A binder for this site has to solve a mixed chemical problem: exposed leucine, methionine and phenylalanine side chains lie among serines and positively charged arginines, on a surface made of helices, loops and a short stretch of strand. The target is a pyridoxamine 5'-phosphate oxidase N-terminal domain-containing protein from unclassified Candidatus Gracilibacteria. Every structure and binding outcome here is a computed prediction, and none comes from an assay.

Target sequence: MEYTAILYELLSGNTYLSLATADENGTPWASPVVYEFDETQGNLFFISAPDSRHIRNISKNPTVAFSIYNSAQTVGNAFGIQGSGRVEEVDSMDMPAELRSSLLSKVSMIVLNRSHRFYKIMIDEIYLPHAERWKNDKPLRILVMKNNKNNP

Starting binder sequence: GYAEQTARILEELRAEFPDDEQAQESVEGLMKYFRLATSEEEQKVFLAIVQRDKPLLEASVARRRAAAA

Computed backbone of the complex, before any changes:
Amino acid sequence: MEYTAILYELLSGNTYLSLATADENGTPWASPVVYEFDETQGNLFFISAPDSRHIRNISKNPTVAFSIYNSAQTVGNAFGIQGSGRVEEVDSMDMPAELRSSLLSKVSMIVLNRSHRFYKIMIDEIYLPHAERWKNDKPLRILVMKNNKNNP
Amino acid sequence: GYAEQTARILEELRAEFPDDEQAQESVEGLMKYFRLATSEEEQKVFLAIVQRDKPLLEASVARRRAAAA
């Protein structure tokens, strides 16, 4: 309960995630994307042009990692989300309507065009740092979300 | 209501820049999703988007025109 509430606060309190993708040779790439979190299904959504580097990577290797954190947080708080998942394109009609409109509000219409697509991150795992449990002067990582295979 | 105001702004932008292909794509891109907005809450979001972004679109057209001169 406590860590679930913290997770949702972090997700709702941020606008961008840093998406880590890799090409077929394993060369990594980091891309900031605006996102929305679907609390009901436990998925993240983002919008991107299909010819962007991170989408080209995903077409060859759909496995991704991501992080979400407030980059303006006070030193010593070191609080953020570490996660992994898999990405697929989604039809805009299959998105929850409130999340679709909210996600669109986070991009300017001058960059939006008819070629942009919606994408879903099917979350495999999310970790948070533990506030009180430490080892070797670092907080332990707490698994706060885990989905097996295709389990939502 | 919100939907009528949003549609008016989008139609005005479409008519104002008939020869600017990128402006037309931006209007059509947002119009695609605006047509799916049936609740008042969603329609309010789209009105906020077009009100915020109208001057950005106008500035982008002005930049393209200046670059072409």

The 69-residue binder meets the target with its second and third helices. Each candidate carries substitutions in the binder and is compared with the template, the best design up to that point.

Q: Does Phe46Asn, in the third helix, raise predicted binding?

A: It doesn't; it lowers it. Phe46 rests against the target's Leu104, whereas asparagine finds no lasting partner. Other contacts shift, with binder Leu36 leaving target Met93 and binder Val45 leaving target Ser101. A small polar amide is probably a poor cover for an exposed leucine. The template keeps Phe46.

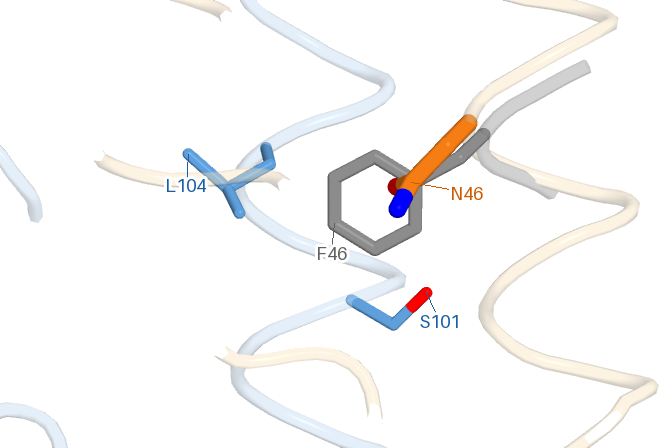
Phe46Asn near target Ser101 and Leu104, with the old side chain gray, the new one orange and target residues blue, as in all the close-ups. Here and below, any dashes link polar atoms that lie close in one sampled model; a bond that most other predictions lack is treated as absent in the text.

Q: Is the target predicted to be bound less tightly after Val27Ala/Asp53Gly?

A: Yes, much less tightly, and the candidate cannot be placed reliably. Val27, in the second helix, only grazes the target's Met109. Asp53, in the third, lies against target Ser108 and Met109 and hydrogen-bonds to the Met109 backbone. Glycine removes that side chain and tends to loosen helices, making it the likelier cause, though the pair cannot be separated. Neither is kept.

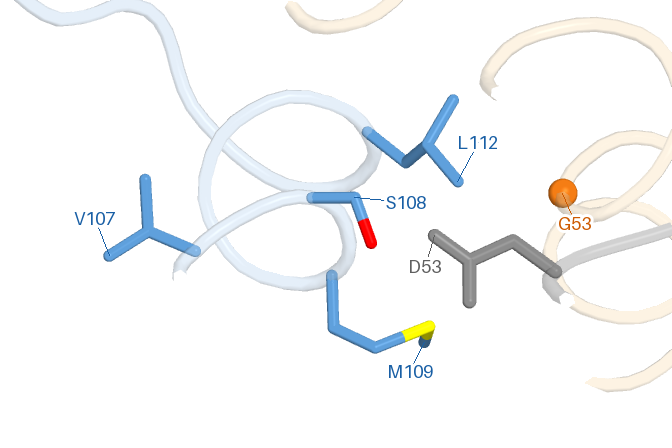
Asp53Gly near target Val107, Ser108, Met109 and Leu112.

Q: Is the Tyr33Phe variant expected to bind the target worse?

A: No, better. Tyr33, in the second helix, sits among the target's Ser92, Leu104, Leu112 and Phe118. Phenylalanine keeps the hydrophobic partners and trades Ser92 for His116. Binder Glu25 and Lys32 also gain contacts along the target's loop at Asn113 and Arg114. The tyrosine hydroxyl has no evident hydrogen bond, so removing it may let the ring settle more comfortably. This candidate becomes the template.

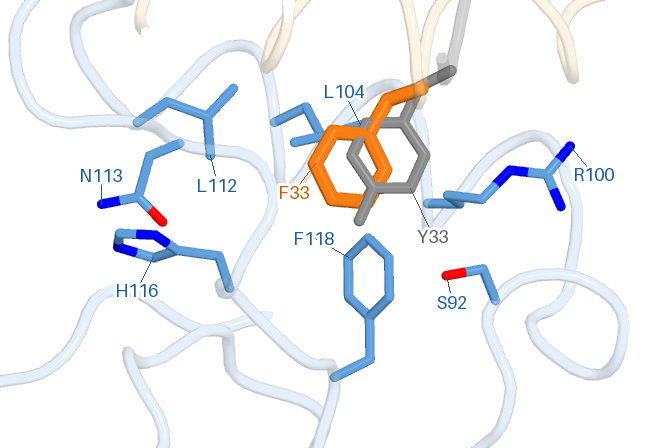
Tyr33Phe amid target Ser92, Arg100, Leu104, Leu112, Asn113, His116 and Phe118.

Q: Would you expect Glu28Met/Leu57Arg to help this binder engage the target?

A: No, it should hinder engagement severely, and no dependable complex emerges. In the template, Glu28 on the second helix lies against the target's Arg114, and Leu57 on the third meets the target's Ile110. The pair removes a negative charge beside an arginine and puts a positive one beside a hydrocarbon side chain. Either could be responsible, and both are discarded.

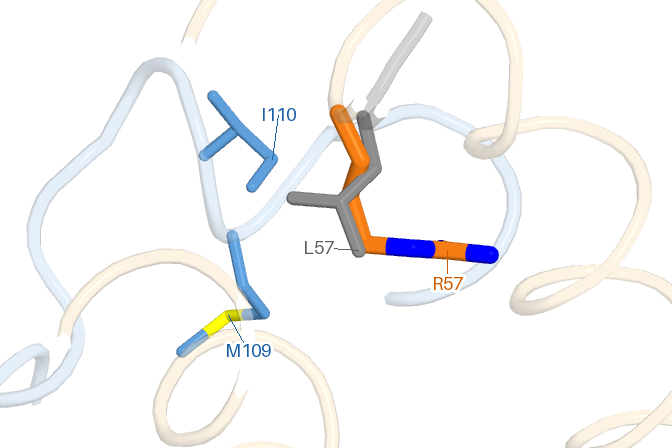
Leu57Arg beside target Met109 and Ile110.

Q: Does Glu42Thr strengthen binding in the prediction?

A: It doesn't; it weakens it greatly, leaving the binder's position uncertain. Glu42, in the third helix, touches the target's Ala97 and forms a salt bridge with its Arg100. Threonine is shorter and uncharged, so it cannot replace that ion pair, and its branching is less suited to a helix. Glu42 stays.

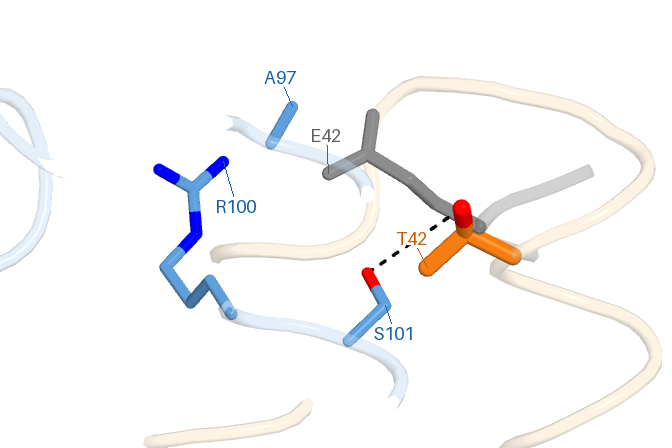
Glu42Thr near target Ala97, Arg100 and Ser101.

Q: Will the modelled hold on the target be looser after Glu28Tyr/Gly29Leu?

A: Yes, far looser. Tyr28 still lies against the target's Arg114, and Leu29 presses on target Leu112 and Asn113, which glycine only brushes. However, binder Ser26 and Lys32 lose hydrogen bonds to the backbone of target Ile110 and Arg114, respectively, and binder Leu30 leaves Leu112. Added bulk may prop the second helix away from the loop, though neither substitution can be singled out. The template is unchanged.

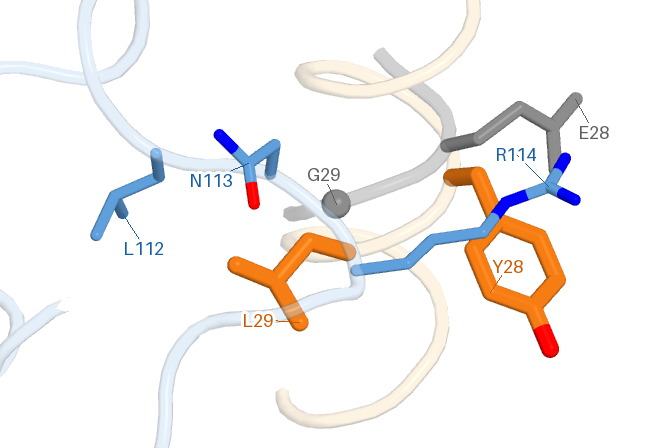
Gly29Leu and Glu28Tyr along target Leu112, Asn113 and Arg114.

Q: Is the Glu25Leu/Asp53Trp variant predicted to bind worse?

A: Yes, much worse, with no trustworthy arrangement on the target. Glu25, in the second helix, touches the target's Asn113 and holds its Arg114 through a salt bridge and a hydrogen bond to the backbone. Leucine's side chain can supply neither bond. Tryptophan, meanwhile, puts a large ring where Asp53 bonds to the target's Met109 backbone. Both are plausible causes, and neither is retained.

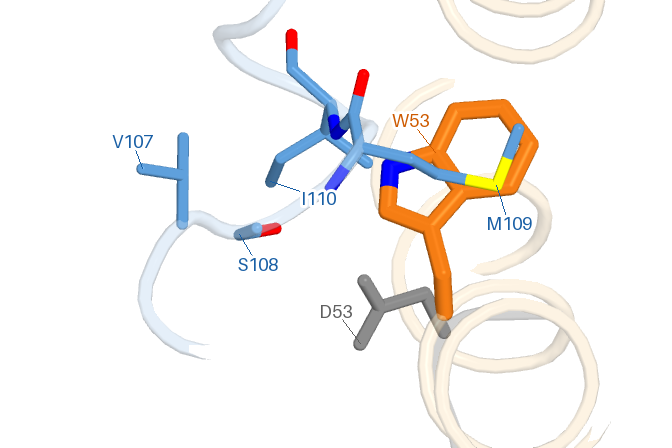
Asp53Trp near target Val107, Ser108, Met109 and Ile110, with the variant laid onto the earlier design's pose.

Q: Should Asp53Met be expected to help the binder engage the target?

A: No, it should hinder engagement badly, and the prediction settles on no reliable binding mode. This candidate isolates position 53. Methionine might seem a natural neighbor for the target's Met109, but it cannot reproduce the carboxylate's hydrogen bond to that residue's backbone. That polar interaction appears to matter more than extra hydrophobic surface, and Asp53 remains.

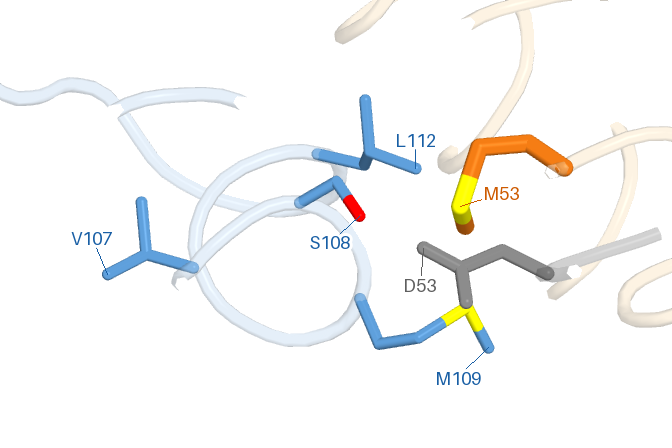
Asp53Met near target Val107, Ser108, Met109 and Leu112.

Q: Does Val45Lys, in the third helix, raise computed affinity?

A: It doesn't; it lowers it sharply. Lysine touches the target's Ser101, as valine does, and forms no salt bridge. Binder Leu57 gains target Met109, but in the second helix Ser26 loses its bond to the target's Ile110 backbone, while Leu30 and Leu36 leave target Leu112 and Met93. The long, charged side chain may shift the whole binder, although the local contact does not explain the drop. Val45 is kept.

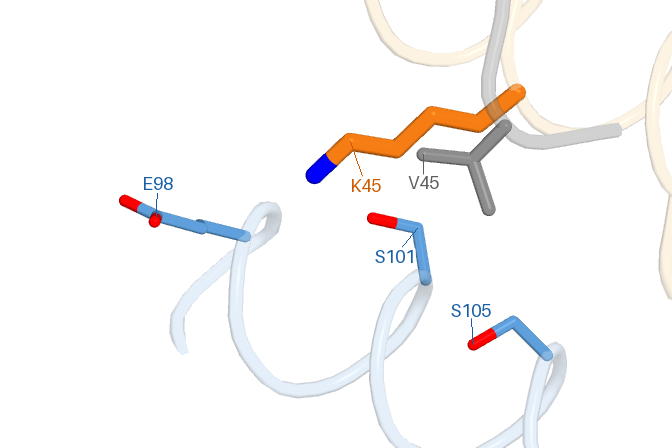
Val45Lys near target Glu98, Ser101 and Ser105.

Q: Is the target expected to be bound less tightly after Glu42Ala?

A: Yes, far less tightly, and again the binder has no well-defined placement. Alanine is very comfortable in helices, so threonine's branching is unlikely to be the whole story at this position. Both substitutions remove the carboxylate that pairs with the target's Arg100, which points to that salt bridge as an anchor. The template retains Glu42.

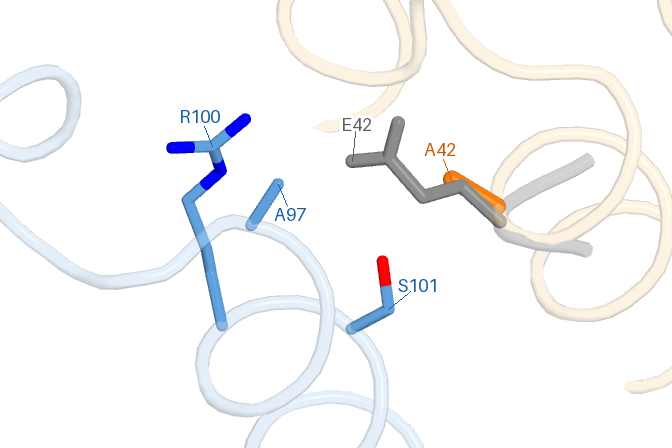
Glu42Ala near target Ala97, Arg100 and Ser101.

Q: Is the Leu57Trp variant going to bind worse, according to the prediction?

A: Yes, far worse. Leucine meets the target's Ile110, but tryptophan moves onto Met109. Binder Phe33 newly reaches target Ile47, and binder Glu42 and Phe46 reach target Ser101. In exchange, binder Ser26 loses its hydrogen bonds to the backbone of target Met109 and Ile110, and binder Glu25 loses its bond to the backbone of target Arg114. The large ring seems to pull the interface out of register, and Leu57 stays.

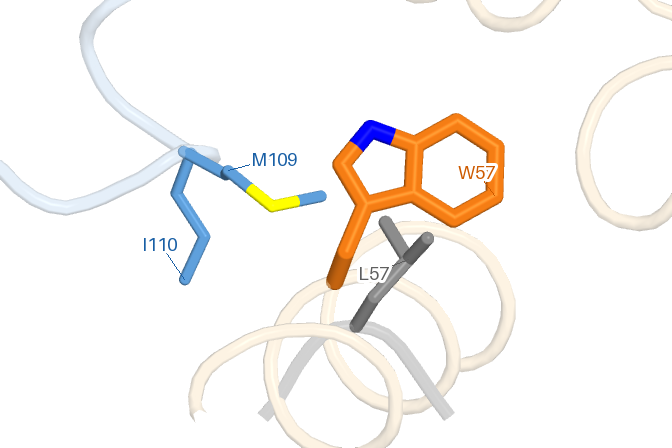
Leu57Trp beside target Met109 and Ile110.

Q: Would you expect Arg52Lys/Leu57Arg to improve engagement?

A: No, it should be a major hindrance, and the complex cannot be modelled with confidence. Arg52, in the third helix, hydrogen-bonds to the backbone of target Ser105 and Val107. Lysine keeps the charge but lacks the broad guanidinium group suited to spanning them. Arg57 again replaces the hydrophobic partner of target Ile110. It is never tried alone, so blame remains unassigned, and both substitutions are dropped.

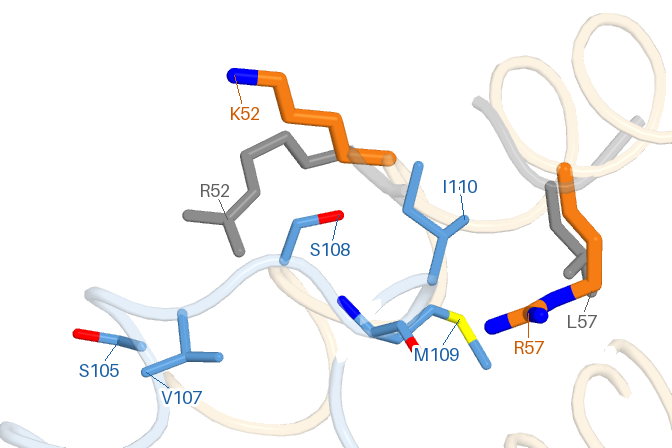
Arg52Lys and Leu57Arg near target Ser105 and Val107 through Ile110, with the variant laid onto the earlier design's pose.

Q: Does Phe33Ile increase predicted binding?

A: It doesn't; it reduces it drastically, and no convincing bound structure results. Phe33 reaches the target's Leu104, Leu112, His116 and Phe118. Isoleucine is also hydrophobic, but it is shorter and branches close to the backbone, so it may fail to extend into this pocket. Hydrophobicity alone is apparently not enough, and the template keeps Phe33.

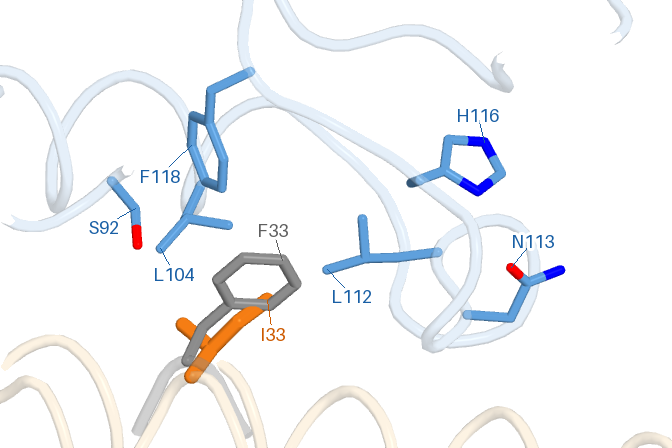
Phe33Ile amid target Ser92, Leu104, Leu112, Asn113, His116 and Phe118.

Q: Will Glu28Asp leave the target less tightly bound in the model?

A: No, about equally tightly. Aspartate lies against the target's Arg114 just as glutamate does, and it preserves the negative charge. The exact length of this acid seems to matter little. With no gain to carry forward, the template keeps Glu28.

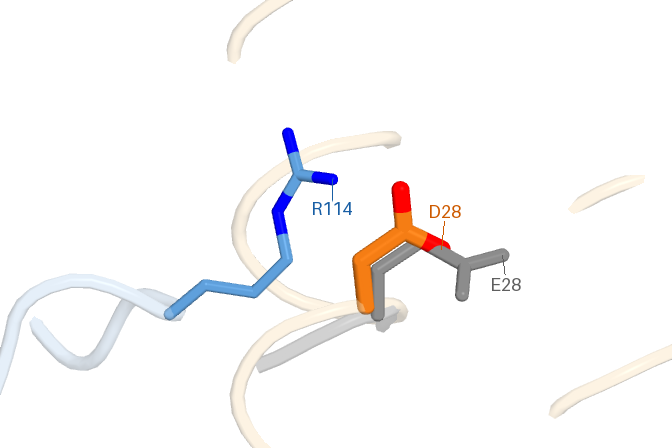
Glu28Asp beside target Arg114.

Q: Is the Val27Ile/Phe33Glu variant predicted to bind the target worse?

A: No, better. Ile27, like valine, only skims the target's Met109. Glu33 gives up target Leu112 but still lies against Leu104, His116 and Phe118. It adds hydrogen bonds to target Ser92 and His116, and engages target Arg100 through both a salt bridge and its own backbone.

Binder Leu36 loses its backbone bond to Arg100, while binder Ser26 and Lys32 gain bonds to the backbone of target Leu112 and His116, respectively. Glutamate's carbon chain seems to cover the pocket's hydrophobic part while its carboxylate satisfies the polar rim. The contacts point to Glu33, but no candidate isolates its share. Both substitutions enter the template.

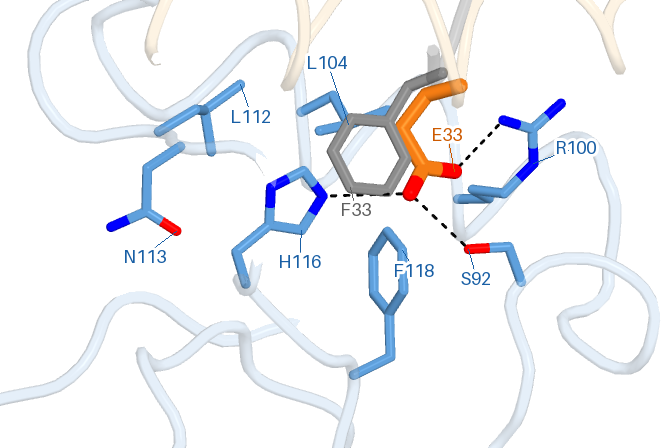
Phe33Glu amid target Ser92, Arg100, Leu104, Leu112, Asn113, His116 and Phe118.

Q: Would you expect Glu33Arg to help the binder engage the target?

A: No, it should hinder engagement greatly, leaving the bound position unresolved. Arginine has ample reach, but it brings a positive charge to where glutamate pairs with the target's Arg100 and bonds to Ser92 and His116. Repulsion and crowding are plausible causes. Glu33 is retained.

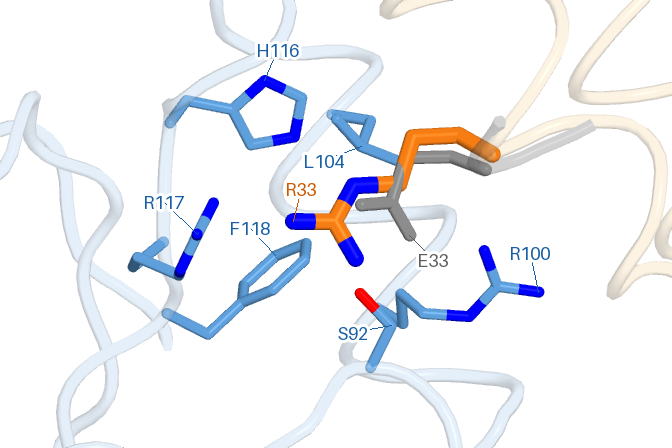
Glu33Arg near target Ser92, Arg100, Leu104, His116, Arg117 and Phe118, with the variant laid onto the earlier design's pose.

Q: Does Ala48Pro/Asp53Glu raise predicted affinity?

A: It doesn't; it lowers it steeply. Neither residue at position 48 makes lasting contact with the target. Glu53 preserves aspartate's contacts and adds a hydrogen bond to target Ser108, yet binder Leu57 leaves target Ile110, and binder Glu33 and Leu36 lose target Ser92. Proline may kink the third helix, or the longer acid may displace it; the pair does not distinguish these. Neither is adopted.

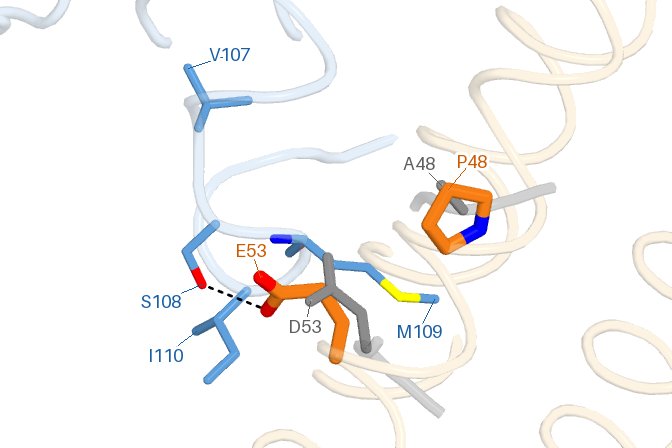
Asp53Glu and Ala48Pro, shown with target Val107, Ser108, Met109 and Ile110.

The best design overall is the Val27Ile/Phe33Glu candidate, which differs from the start by Val27Ile/Tyr33Glu. It is predicted to bind far better than the starting binder, and its interface is modelled with confidence.

Final binder sequence: GYAEQTARILEELRAEFPDDEQAQESIEGLMKEFRLATSEEEQKVFLAIVQRDKPLLEASVARRRAAAA

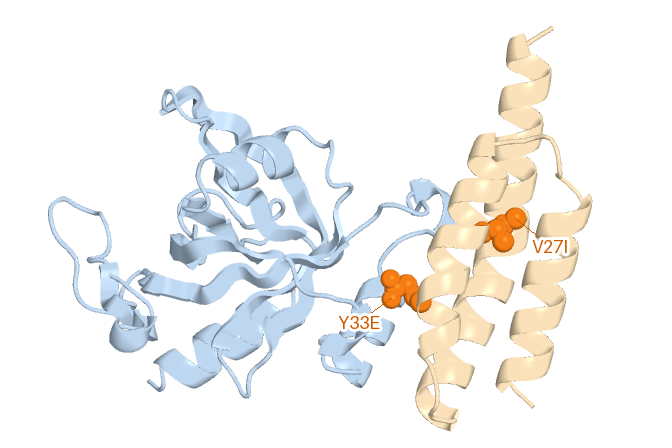
The whole final complex, with the target pale blue, the binder pale orange and the side chains that differ from the start as orange spheres.

For this target, the predictions favor acids facing its arginines: binder Glu42 and Glu33 at Arg100, and Glu25 at Arg114, with either acid tolerated at position 28. Position 33 appears to need reach and a compatible charge. Phenylalanine improves on tyrosine, and glutamate, alongside Ile27, does better still.

The predictions also favor polar side chains that bond to the target's exposed backbone: binder Asp53 at Met109, Arg52 at Ser105 and Val107, and Ser26 and Lys32 along the stretch from Met109 to His116. Of these, only Asp53 is tested alone. Hydrophobic support comes from binder Phe46 and Ile49 over target Leu104, Leu30 over Met109 and Leu112, Leu36 at Met93, Val45 at Ser101 and Leu57 at Ile110.

The predictions disfavor removing the acid at binder position 42 or 53, and placing isoleucine or arginine at 33, lysine at 45, asparagine at 46 or tryptophan at 57. On the weaker evidence of paired substitutions, they also caution against bulk at 28 and 29, arginine at 57 and proline within the third helix.